# Changing a minibinder against an HTH marR-type domain-containing protein

The target is an HTH marR-type domain-containing protein from Lactobacillaceae.

Target sequence: MKMSNSIQRAMTNLTQLVRLHDYSEGIVELDRLGAIDMYYLEAINQLDNPTIGTISNLLGQSTPNTNYHIKKLLSLELVEKKIDPDDRRVTHLSVTSKYRDALNKNNDFWEDLQFRLEEEVLPKDFATFKRVLRQATELIAEKNPR

Starting minibinder sequence: SDEDEEEKKIEKKAAKKLLKLYAKKLDDEDISMTDVLKIMAKIARLIDPLMELEEEEEEEDEQ

Modelled complex:
């Protein structure tokens, strides 16, 4: 009980510190997005040039719903279309350079943090942290509390 | 009311799928330490809304 409370507090504090230095939330066009719109944007950002079908399958959404949300993201210039160079019937999606550049504006902070983590944290310990974070995320996504 | 519940189910499903995407990204052996922290913050942003949606379902089922 007490140990679980201290872990929650540590994660909350670290999460808030990271958010203070992530400028993606300062893009004014994001204020026009609902929760589902944000999930599509984030999926496009995290995948490597996905197709509309890839996004639809990933999020478990119908093609019409996917097209609706993609069209909104396109109109706000948060994403763009790229025609496949080998098959012009295939269209890929990516976030725009405007969005991508906003995500990278605070590189000095992140580079310094990366350097300090490499100095202070054993690779084995960080690998354990990453594994536990992944496991906790999977449990929450499945909603199987015990 | 029924349309609101269907929209909440769609939102919850998409959020859970996105959490699974983040979990998969954390399996990448080449991911940087700071990218892991950024993903952690993105996961945390999804958790509060997801828990609220599940709480609303439980209250409606009980009533």
């Amino acid at each position: 009980m007490k140990m679980s409370n201290s872990i929650q507090r540590a994660m909350t504090n670290l999460t808030q510190l990271v958010r203070l230095h992530d400028y993606s939330e300062g893009i004014v066009e994001l204020d026009r997005l609902g929760a589902i719109d944000m999930y599509y944007l984030e999926a496009i950002n995290q995948l490597d040039n996905p197709t509309i079908g890839t996004i639809s399958n990933l999020l478990g959404q119908s093609t019409p719903n996917t097209n609706y949300h993609i069209k909104k993201l396109l109109s706000l210039e948060l994403v763009e279309k790229k025609i496949d160079p080998d098959d012009r019937r295939v269209t890929h999606l990516s976030v725009t350079s405007k969005y991508r550049d906003a995500l990278n504006k605070n590189n000095d902070f992140w580079e310094d943090l990366q350097f300090r983590l490499e100095e202070e944290v054993l690779p084995k310990d960080f690998a354990t942290f990453k594994r536990v974070l992944r496991q906790a995320t999977e449990l929450i996504a499945e909603k199987n509390p015990r | 009311s029924d349309e609101d519940e269907e929209e909440k189910k769609i939102e919850k499903k998409a959020a859970k799928k996105l959490l699974k995407l983040y979990a998969k990204k954390l399996d990448d052996e080449d991911i940087s330490m700071t990218d892991v922290l950024k993903i952690m913050a993105k996961i945390a942003r999804l958790i509060d809304p997801l828990m609220e949606l599940e709480e609303e379902e439980e209250e409606e089922d009980e009533q």

Everything said here about structure and binding is computed from models; none of it has been tested in the laboratory.

## E11K and V36I

The starting design is the first running best. Its Glu11, on helix 1, packs against the target's Ala35, Ile36 and Tyr39. Its Val36, on helix 2, packs against the target's Phe126, Phe129 and Lys130. Is E11K together with V36I a neutral change as far as binding goes?

No, it is predicted to be detrimental, and the running best stays as it is. Lys11 keeps Ala35 and Ile36 but loses Tyr39, while the binder's new Ile36 touches the same three residues as Val36 did. The lost contact points towards position 11, perhaps because a charged lysine gains little beside such a greasy patch, but the pair is not separated here.

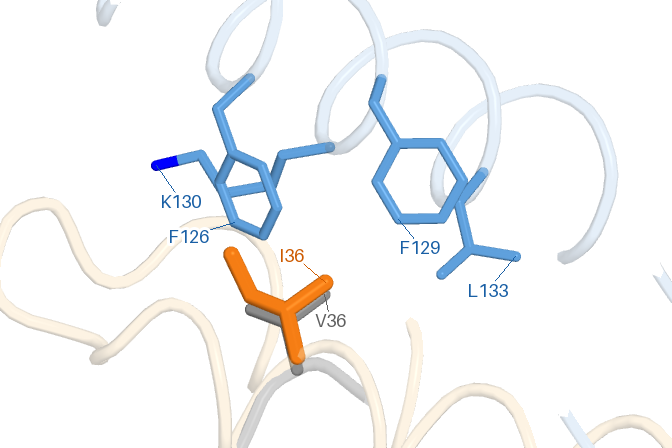
Close-up of V36I, with the old side chain in gray, the new one in orange and the target's Phe126, Phe129, Lys130 and Leu133 in blue. The close-ups each come from a single predicted structure, whose polar contacts are dashed; the description keeps to bonds found in a majority of the models.

## E11Q and L21F

Here Glu11 becomes Gln, which removes its charge, and Leu21, which packs on the target's Leu58 from helix 1, becomes Phe. Might this variant be expected to bind the target more poorly?

No; predicted binding is about the same, so the running best is kept. Gln11 holds all three of Glu11's contacts. Phe21 adds Gln46 and Leu47 to Leu58, as a larger aromatic ring plausibly would. Nearby, though, the binder's Lys25 stops packing on Gln46, which may offset the gain.

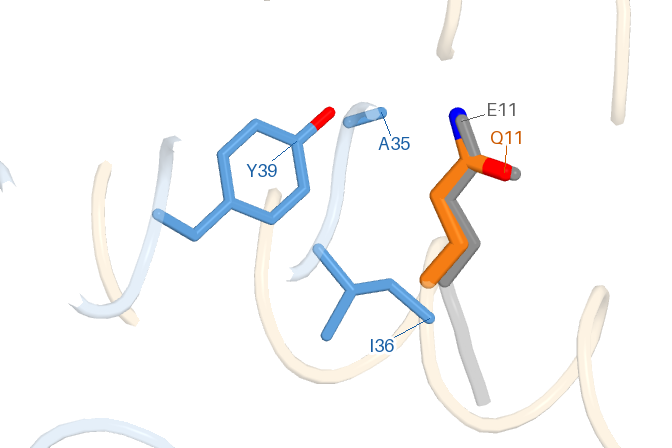
Close-up of E11Q with the target's Ala35, Ile36 and Tyr39.

## K38E and A41L

Both residues sit on helix 2. Lys38 packs on the target's Trp110, and the small Ala41 packs on Val18. How would binding to the target shift if the binder took on K38E and A41L?

It would likely weaken, so neither change is carried forward. Glu38 still packs on Trp110, and Leu41 now reaches Thr15, Val18 and Trp110. The binder's Leu37, however, loses the target's Leu14. One inference is that the bulkier Leu41 disturbs packing beside it, though K38E may share the blame.

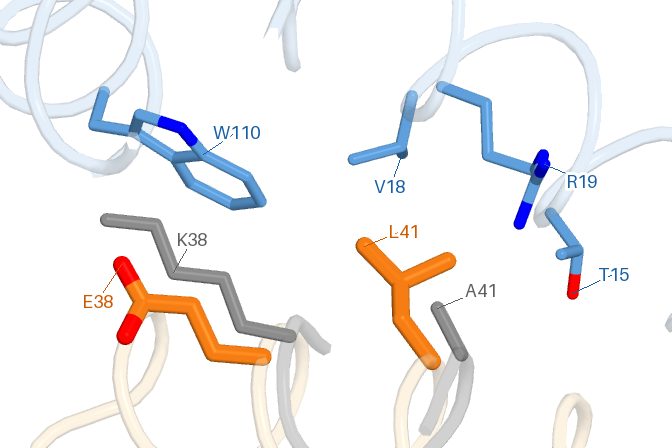
Close-up of A41L and K38E with the target's Thr15, Val18, Arg19 and Trp110.

## E11I, K17V, L19M and L37V

Four positions change at once. Glu11 has the contacts already described, Lys17 packs on Leu59, Leu19 on Thr137 and Ala141, and Leu37 on Leu14 and Phe129. Is this set a neutral change as far as binding goes?

No, it is predicted to be strongly detrimental, and the running best stands. Ile11 keeps only Tyr39, Val17 moves to Leu58, Met19 trades Ala141 for Ile140, and Val37 loses Phe129. The binder's Ala15 and Leu21 also lose their contacts. Valine's shorter side chain may explain the loss at position 37, but no single change can be held responsible.

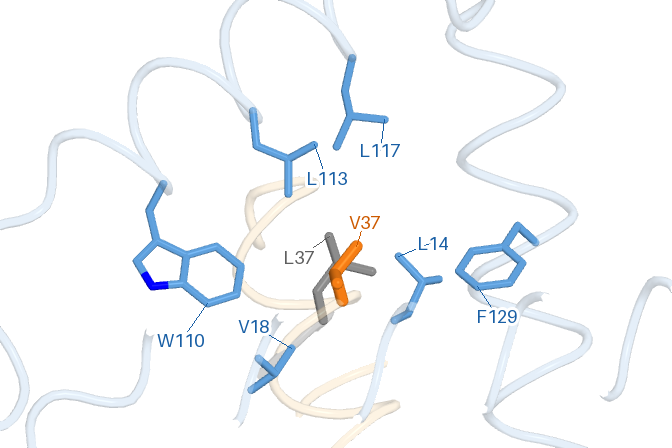
Close-up of L37V with the target's Leu14, Val18, Trp110, Leu113, Leu117 and Phe129.

## K20Y, Y22K, L26F and K42L

On helix 1, Lys20 packs on Ala141, Tyr22 packs on Glu42 and Gln46 and hydrogen-bonds to Glu42, and Leu26 packs on Lys130, Leu133 and Arg134. On helix 2, Lys42 forms a salt bridge with the target's Glu42. Might the variant with all four changes be expected to bind the target more poorly?

Yes, much poorer binding is predicted, and the set is dropped. The model gives no dependable placement of this binder on the target, so there are no new contacts to interpret. Leu42 cannot form the salt bridge that Lys42 made, which may contribute, but the other three changes remain equally open to suspicion.

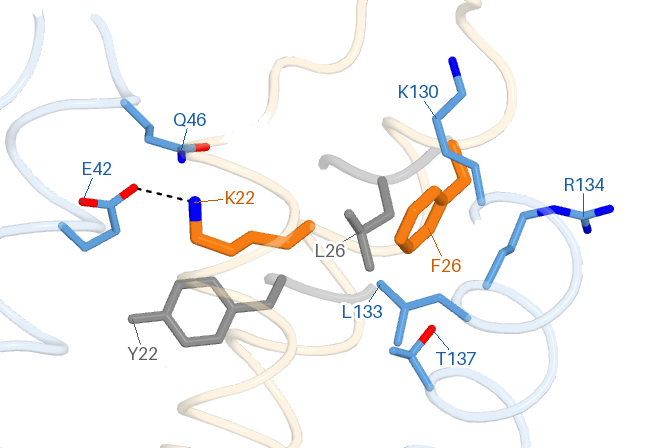
Close-up of L26F and Y22K with the target's Glu42, Gln46, Lys130, Leu133, Arg134 and Thr137.

## K13Q, A14I, L21F and M33Y

Lys13's side chain hydrogen-bonds to the backbone of the target's Gly60, Ala14 packs on Tyr39, and Leu21 packs on Leu58. At the start of helix 2, Met33 packs on Leu117 and Phe126, and its backbone hydrogen-bonds to Gln114. How would binding to the target shift if the binder took on all four changes?

It would probably strengthen, and this variant becomes the running best. Gln13 makes only slight contact with Gln61, but Ile14 adds Leu59 and Gln61 to Tyr39, Phe21 adds Gln46 and Leu47, and Tyr33 adds Glu118 while keeping the backbone bond. The likely reason is the wider contact made by the larger side chains. L21F brought no clear gain when paired with E11Q, so the credit stays with the group.

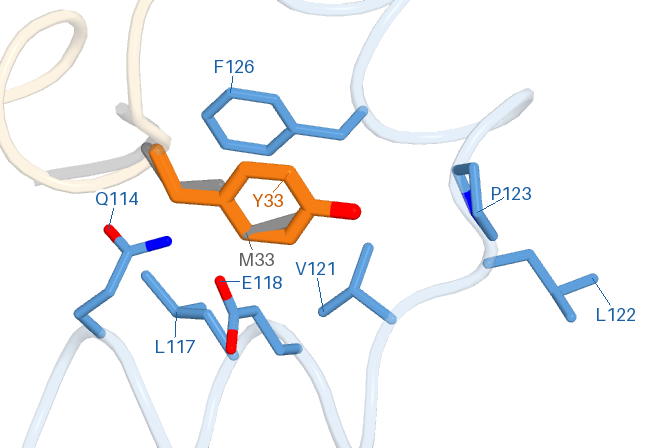
Close-up of M33Y with the target's Gln114, Leu117, Glu118, Val121, Leu122, Pro123 and Phe126.

## E11Q and A15I

E11Q returns, now on the new running best, where Glu11 still packs on Ala35, Ile36 and Tyr39. Beside it, Ala15 packs on Tyr39 and becomes Ile. Is this pair a neutral change as far as binding goes?

No, it is predicted to be beneficial, and both changes are carried forward. The contacts do not show why: Gln11 now touches only Ile36, Ile15 keeps just Tyr39, and two contacts elsewhere disappear. Perhaps the larger, greasier Ile15 covers Tyr39 better than alanine did.

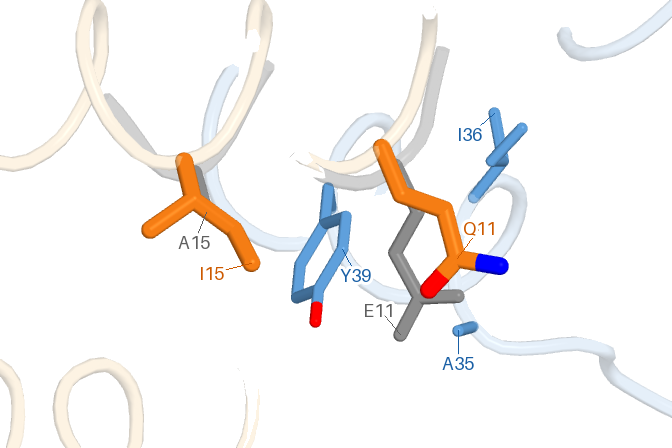
Close-up of E11Q and A15I with the target's Ala35, Ile36 and Tyr39.

## Y22L and Y33M

Tyr22 packs on the target's Glu42 and Gln46 and hydrogen-bonds to Glu42. Tyr33 packs on Leu117, Glu118 and Phe126. Might a variant with Leu22, and with Met33 restored, be expected to bind the target more poorly?

No; predicted binding is similar, and the running best does not change. Leu22 keeps only Gln46, since leucine cannot hydrogen-bond through its side chain, and Met33 gives up Glu118. The binder's Leu18, Ala23 and Lys25 each pick up a contact, which may balance the losses.

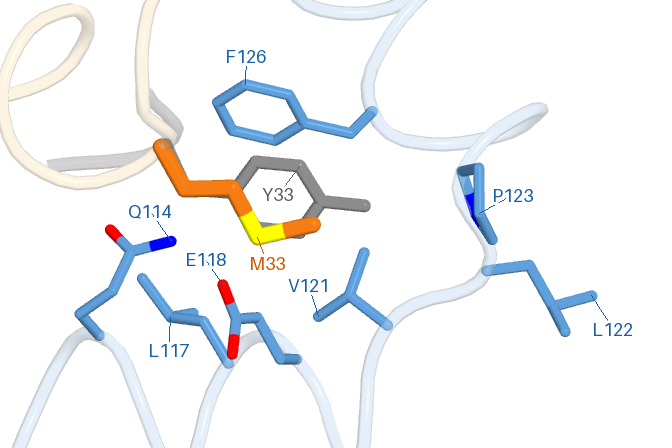
Close-up of Y33M with the target's Gln114, Leu117, Glu118, Val121, Leu122, Pro123 and Phe126.

## Y33E and R45L

Tyr33 is changed again, this time to Glu. Arg45, on helix 2, lies close to the target's Arg19, where two positive charges face each other, and it becomes Leu. How would binding to the target shift if the binder took on Y33E and R45L?

It would probably not shift, and the running best is retained. Glu33's side chain hydrogen-bonds to the backbone of Glu118 but also brings a second negative charge near that residue, so gain and cost may cancel. Leu45 now packs on Arg19.

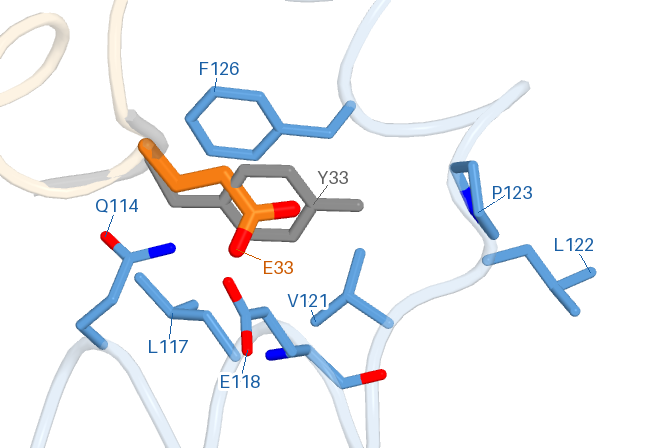
Close-up of Y33E with the target's Gln114, Leu117, Glu118, Val121, Leu122, Pro123 and Phe126.

## I43V and R45L

R45L appears again, now with Ile43, a helix 2 residue that packs on the target's Thr137, shortened to Val. Is this a neutral change as far as binding goes?

Yes, it is predicted to be neutral, so the running best stays in place. Val43 still packs on Thr137, and Leu45 makes only a marginal contact with Arg19. Removing the like charge may help little when so little contact replaces it.

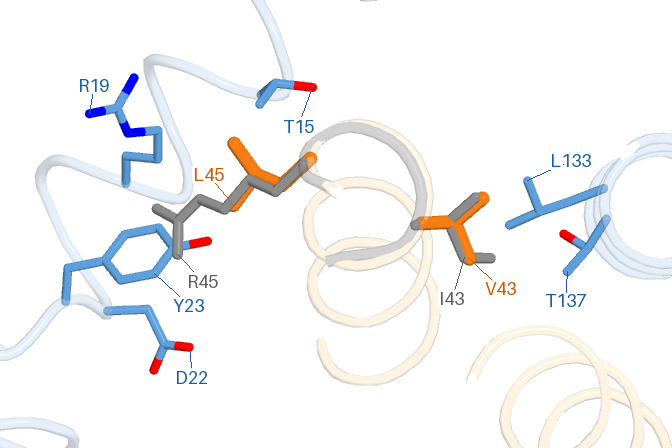
Close-up of R45L and I43V with the target's Thr15, Arg19, Asp22, Tyr23, Leu133 and Thr137.

## L19K, D28N, M40W and I47V

Leu19 packs on Thr137 and Ala141, Met40 on Met11, Leu14 and Leu133, and Ile47 on Ile140. In the loop, Asp28's backbone hydrogen-bonds to Lys130. Might the variant with these four changes be expected to bind the target more poorly?

Yes, far poorer binding is predicted, and none of the four is adopted. Most contacts survive: Asn28 and Val47 keep theirs, Trp40 adds Ala136, and Lys19 hydrogen-bonds to the backbone of Thr137 but loses Ala141. The contacts alone do not explain so large a drop. A charged lysine in a largely greasy spot is one plausible cause.

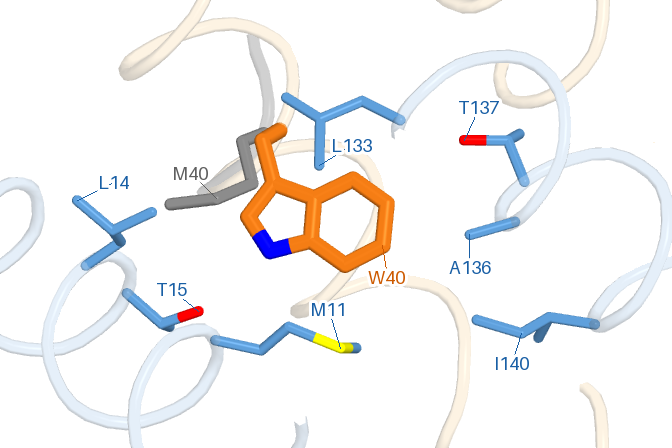
Close-up of M40W with the target's Met11, Leu14, Thr15, Leu133, Ala136, Thr137 and Ile140.

## E7K, Y33Q, V36W and L37Y

Glu7 packs on the target's Ile36. Tyr33, Val36 and Leu37 sit together on helix 2 and cover Leu14, Leu117, Glu118, Phe126, Phe129 and Lys130. How would binding to the target shift if the binder took on all four changes?

It would likely weaken a great deal, and the running best is unchanged. Gln33 loses the backbone bond to Gln114, Trp36 loses Phe126, and Tyr37 gives up Leu14 and Phe129 for a different set of neighbors. Asp28 loses its backbone bond to Lys130 too. Two bulky aromatics side by side may be pushing the binder out of place.

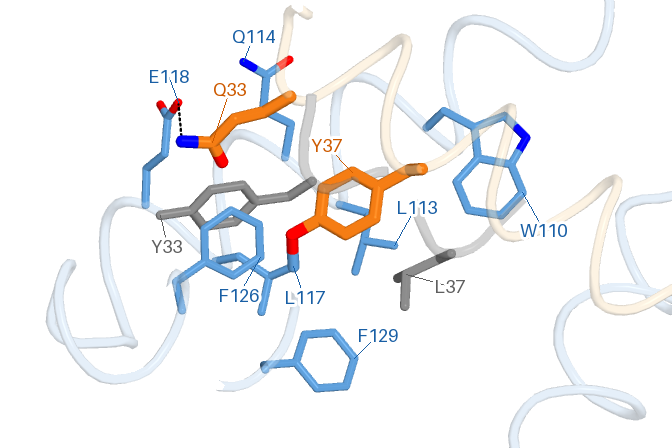
Close-up of Y33Q and L37Y with the target's Trp110, Leu113, Gln114, Leu117, Glu118, Phe126 and Phe129.

## Q13K and M40A

In the running best, Gln13's side chain hydrogen-bonds to Gln61 and to the backbone of Gly60. Met40 packs on Met11, Leu14 and Leu133. Is Q13K with M40A a neutral change as far as binding goes?

Yes, it is predicted to be neutral, and the running best is kept. Lys13 still bonds to the backbone of Gly60 but loses Gln61. The much smaller Ala40 reaches only Leu133, a loss that may be offset by new contacts from the binder's Tyr33 and Ile43.

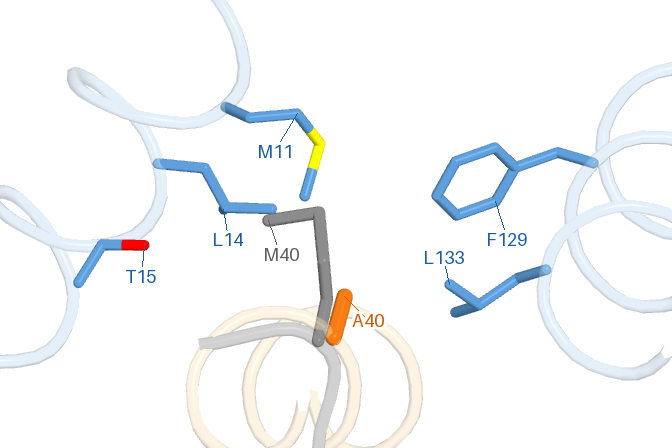
Close-up of M40A with the target's Met11, Leu14, Thr15, Phe129 and Leu133.

## T34K and E58A

Thr34 packs on Trp110, Leu113 and Gln114 and hydrogen-bonds to Gln114 through both side chain and backbone. Glu58, near the end of the binder, makes only faint contact with Arg146. Might the variant carrying T34K and E58A be expected to bind the target more poorly?

No; predicted binding is similar, and the running best holds. Lys34 loses Leu113 and the side-chain bond to Gln114 but forms a salt bridge with Glu111, so one polar contact seems to stand in for another. Ala58 has no steady contact.

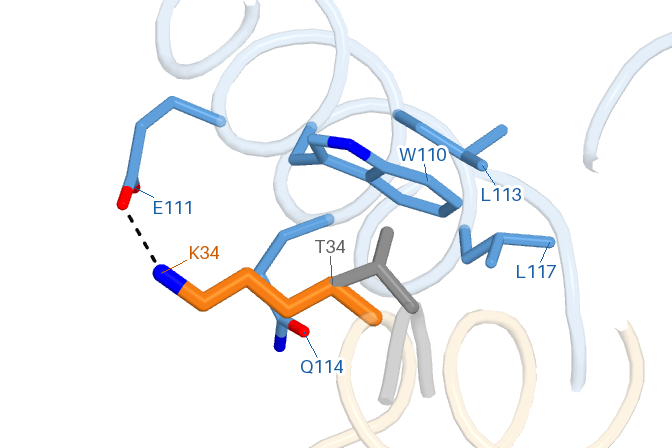
Close-up of T34K with the target's Trp110, Glu111, Leu113, Gln114 and Leu117.

## L19M, F21M, L26D and Y33R

Leu19 packs on Thr137 and Ala141, Phe21 on Gln46, Leu47 and Leu58, Leu26 on Lys130, Leu133 and Arg134, and Tyr33 on Leu117, Glu118 and Phe126. How would binding to the target shift if the binder took on these four changes?

It would likely weaken severely, and the running best remains. The binder cannot be placed reliably on the target, so no new contacts can be read. Asp26 could attract Lys130 and Arg134, but it is a poor substitute for leucine against Leu133, which may matter here.

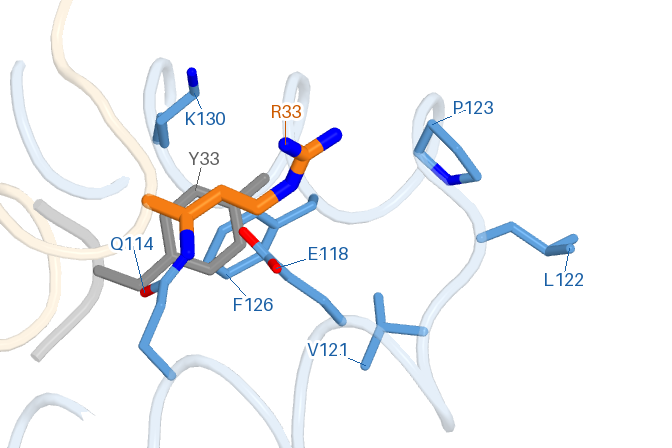
Close-up of Y33R with the target's Gln114, Glu118, Val121, Leu122, Pro123, Phe126 and Lys130.

## L18R, F21Y, V36I and R45N

Leu18 packs on Tyr39 and Leu59, Phe21 on Gln46, Leu47 and Leu58, and Val36 on Phe126, Phe129 and Lys130, while Arg45 sits near Arg19. Is this set a neutral change as far as binding goes?

No, it is predicted to be strongly detrimental, and the running best is not replaced. Arg18 gains a salt bridge with Glu42, and Tyr21 and Asn45 gain hydrogen bonds to Gln46 and Arg19. But Leu47, Leu58 and Leu59 lose their packing from these positions, and the binder's Ile10, Gln11 and Ile15 lose contacts as well. The polar gains probably do not repay the lost greasy contact.

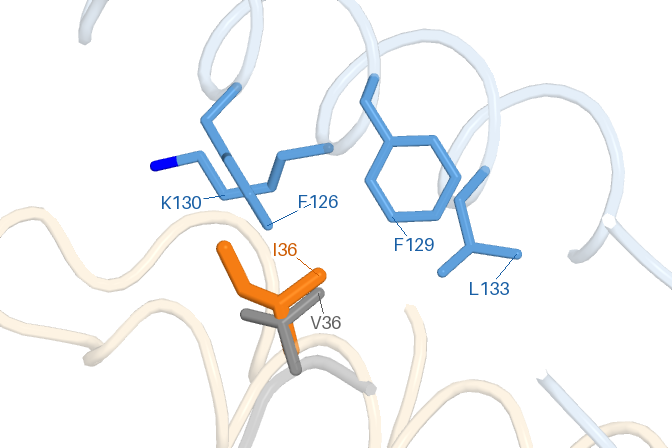
Close-up of V36I with the target's Phe126, Phe129, Lys130 and Leu133.

## The overall best

The best predicted design is the one carrying E11Q, K13Q, A14I, A15I, L21F and M33Y.

Final minibinder sequence: SDEDEEEKKIQKQIIKKLLKFYAKKLDDEDISYTDVLKIMAKIARLIDPLMELEEEEEEEDEQ

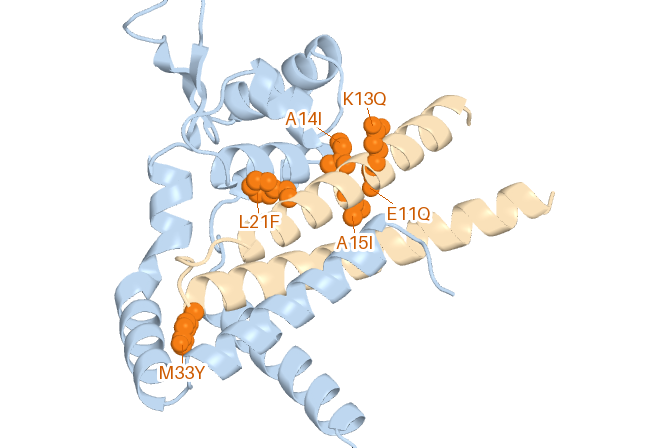
The whole final complex, with the target in pale blue, the binder in pale orange and the side chains that differ from the start as orange spheres.

## What this target wants from a binder

The predictions favor a greasy face on helix 1. Ile14, Ile15, Leu18 and Phe21 cover Tyr39, Leu47, Leu58 and Leu59, and the design improves in steps that enlarge three of these side chains. At position 11, Gln appears in a similar and a better variant, whereas Lys and Ile appear only in poorer ones.

Leu19, Leu26, Val36 and Leu37 are best left alone. Every variant that alters any of them is predicted to be worse, usually far worse, though always alongside other changes. Even V36I, which keeps its contacts, appears only in losing sets. Polar, charged or very bulky replacements here look especially risky. Keeping Lys42 opposite Glu42 also seems prudent, on thinner evidence.

Other positions look more forgiving. Position 33 accepts Tyr, Met or Glu with little predicted difference, position 13 accepts Gln or Lys, and position 34 accepts Thr or Lys. Val43, Leu45 and Ala40 are tolerated in their pairs, but Trp40 appears only in a much poorer set.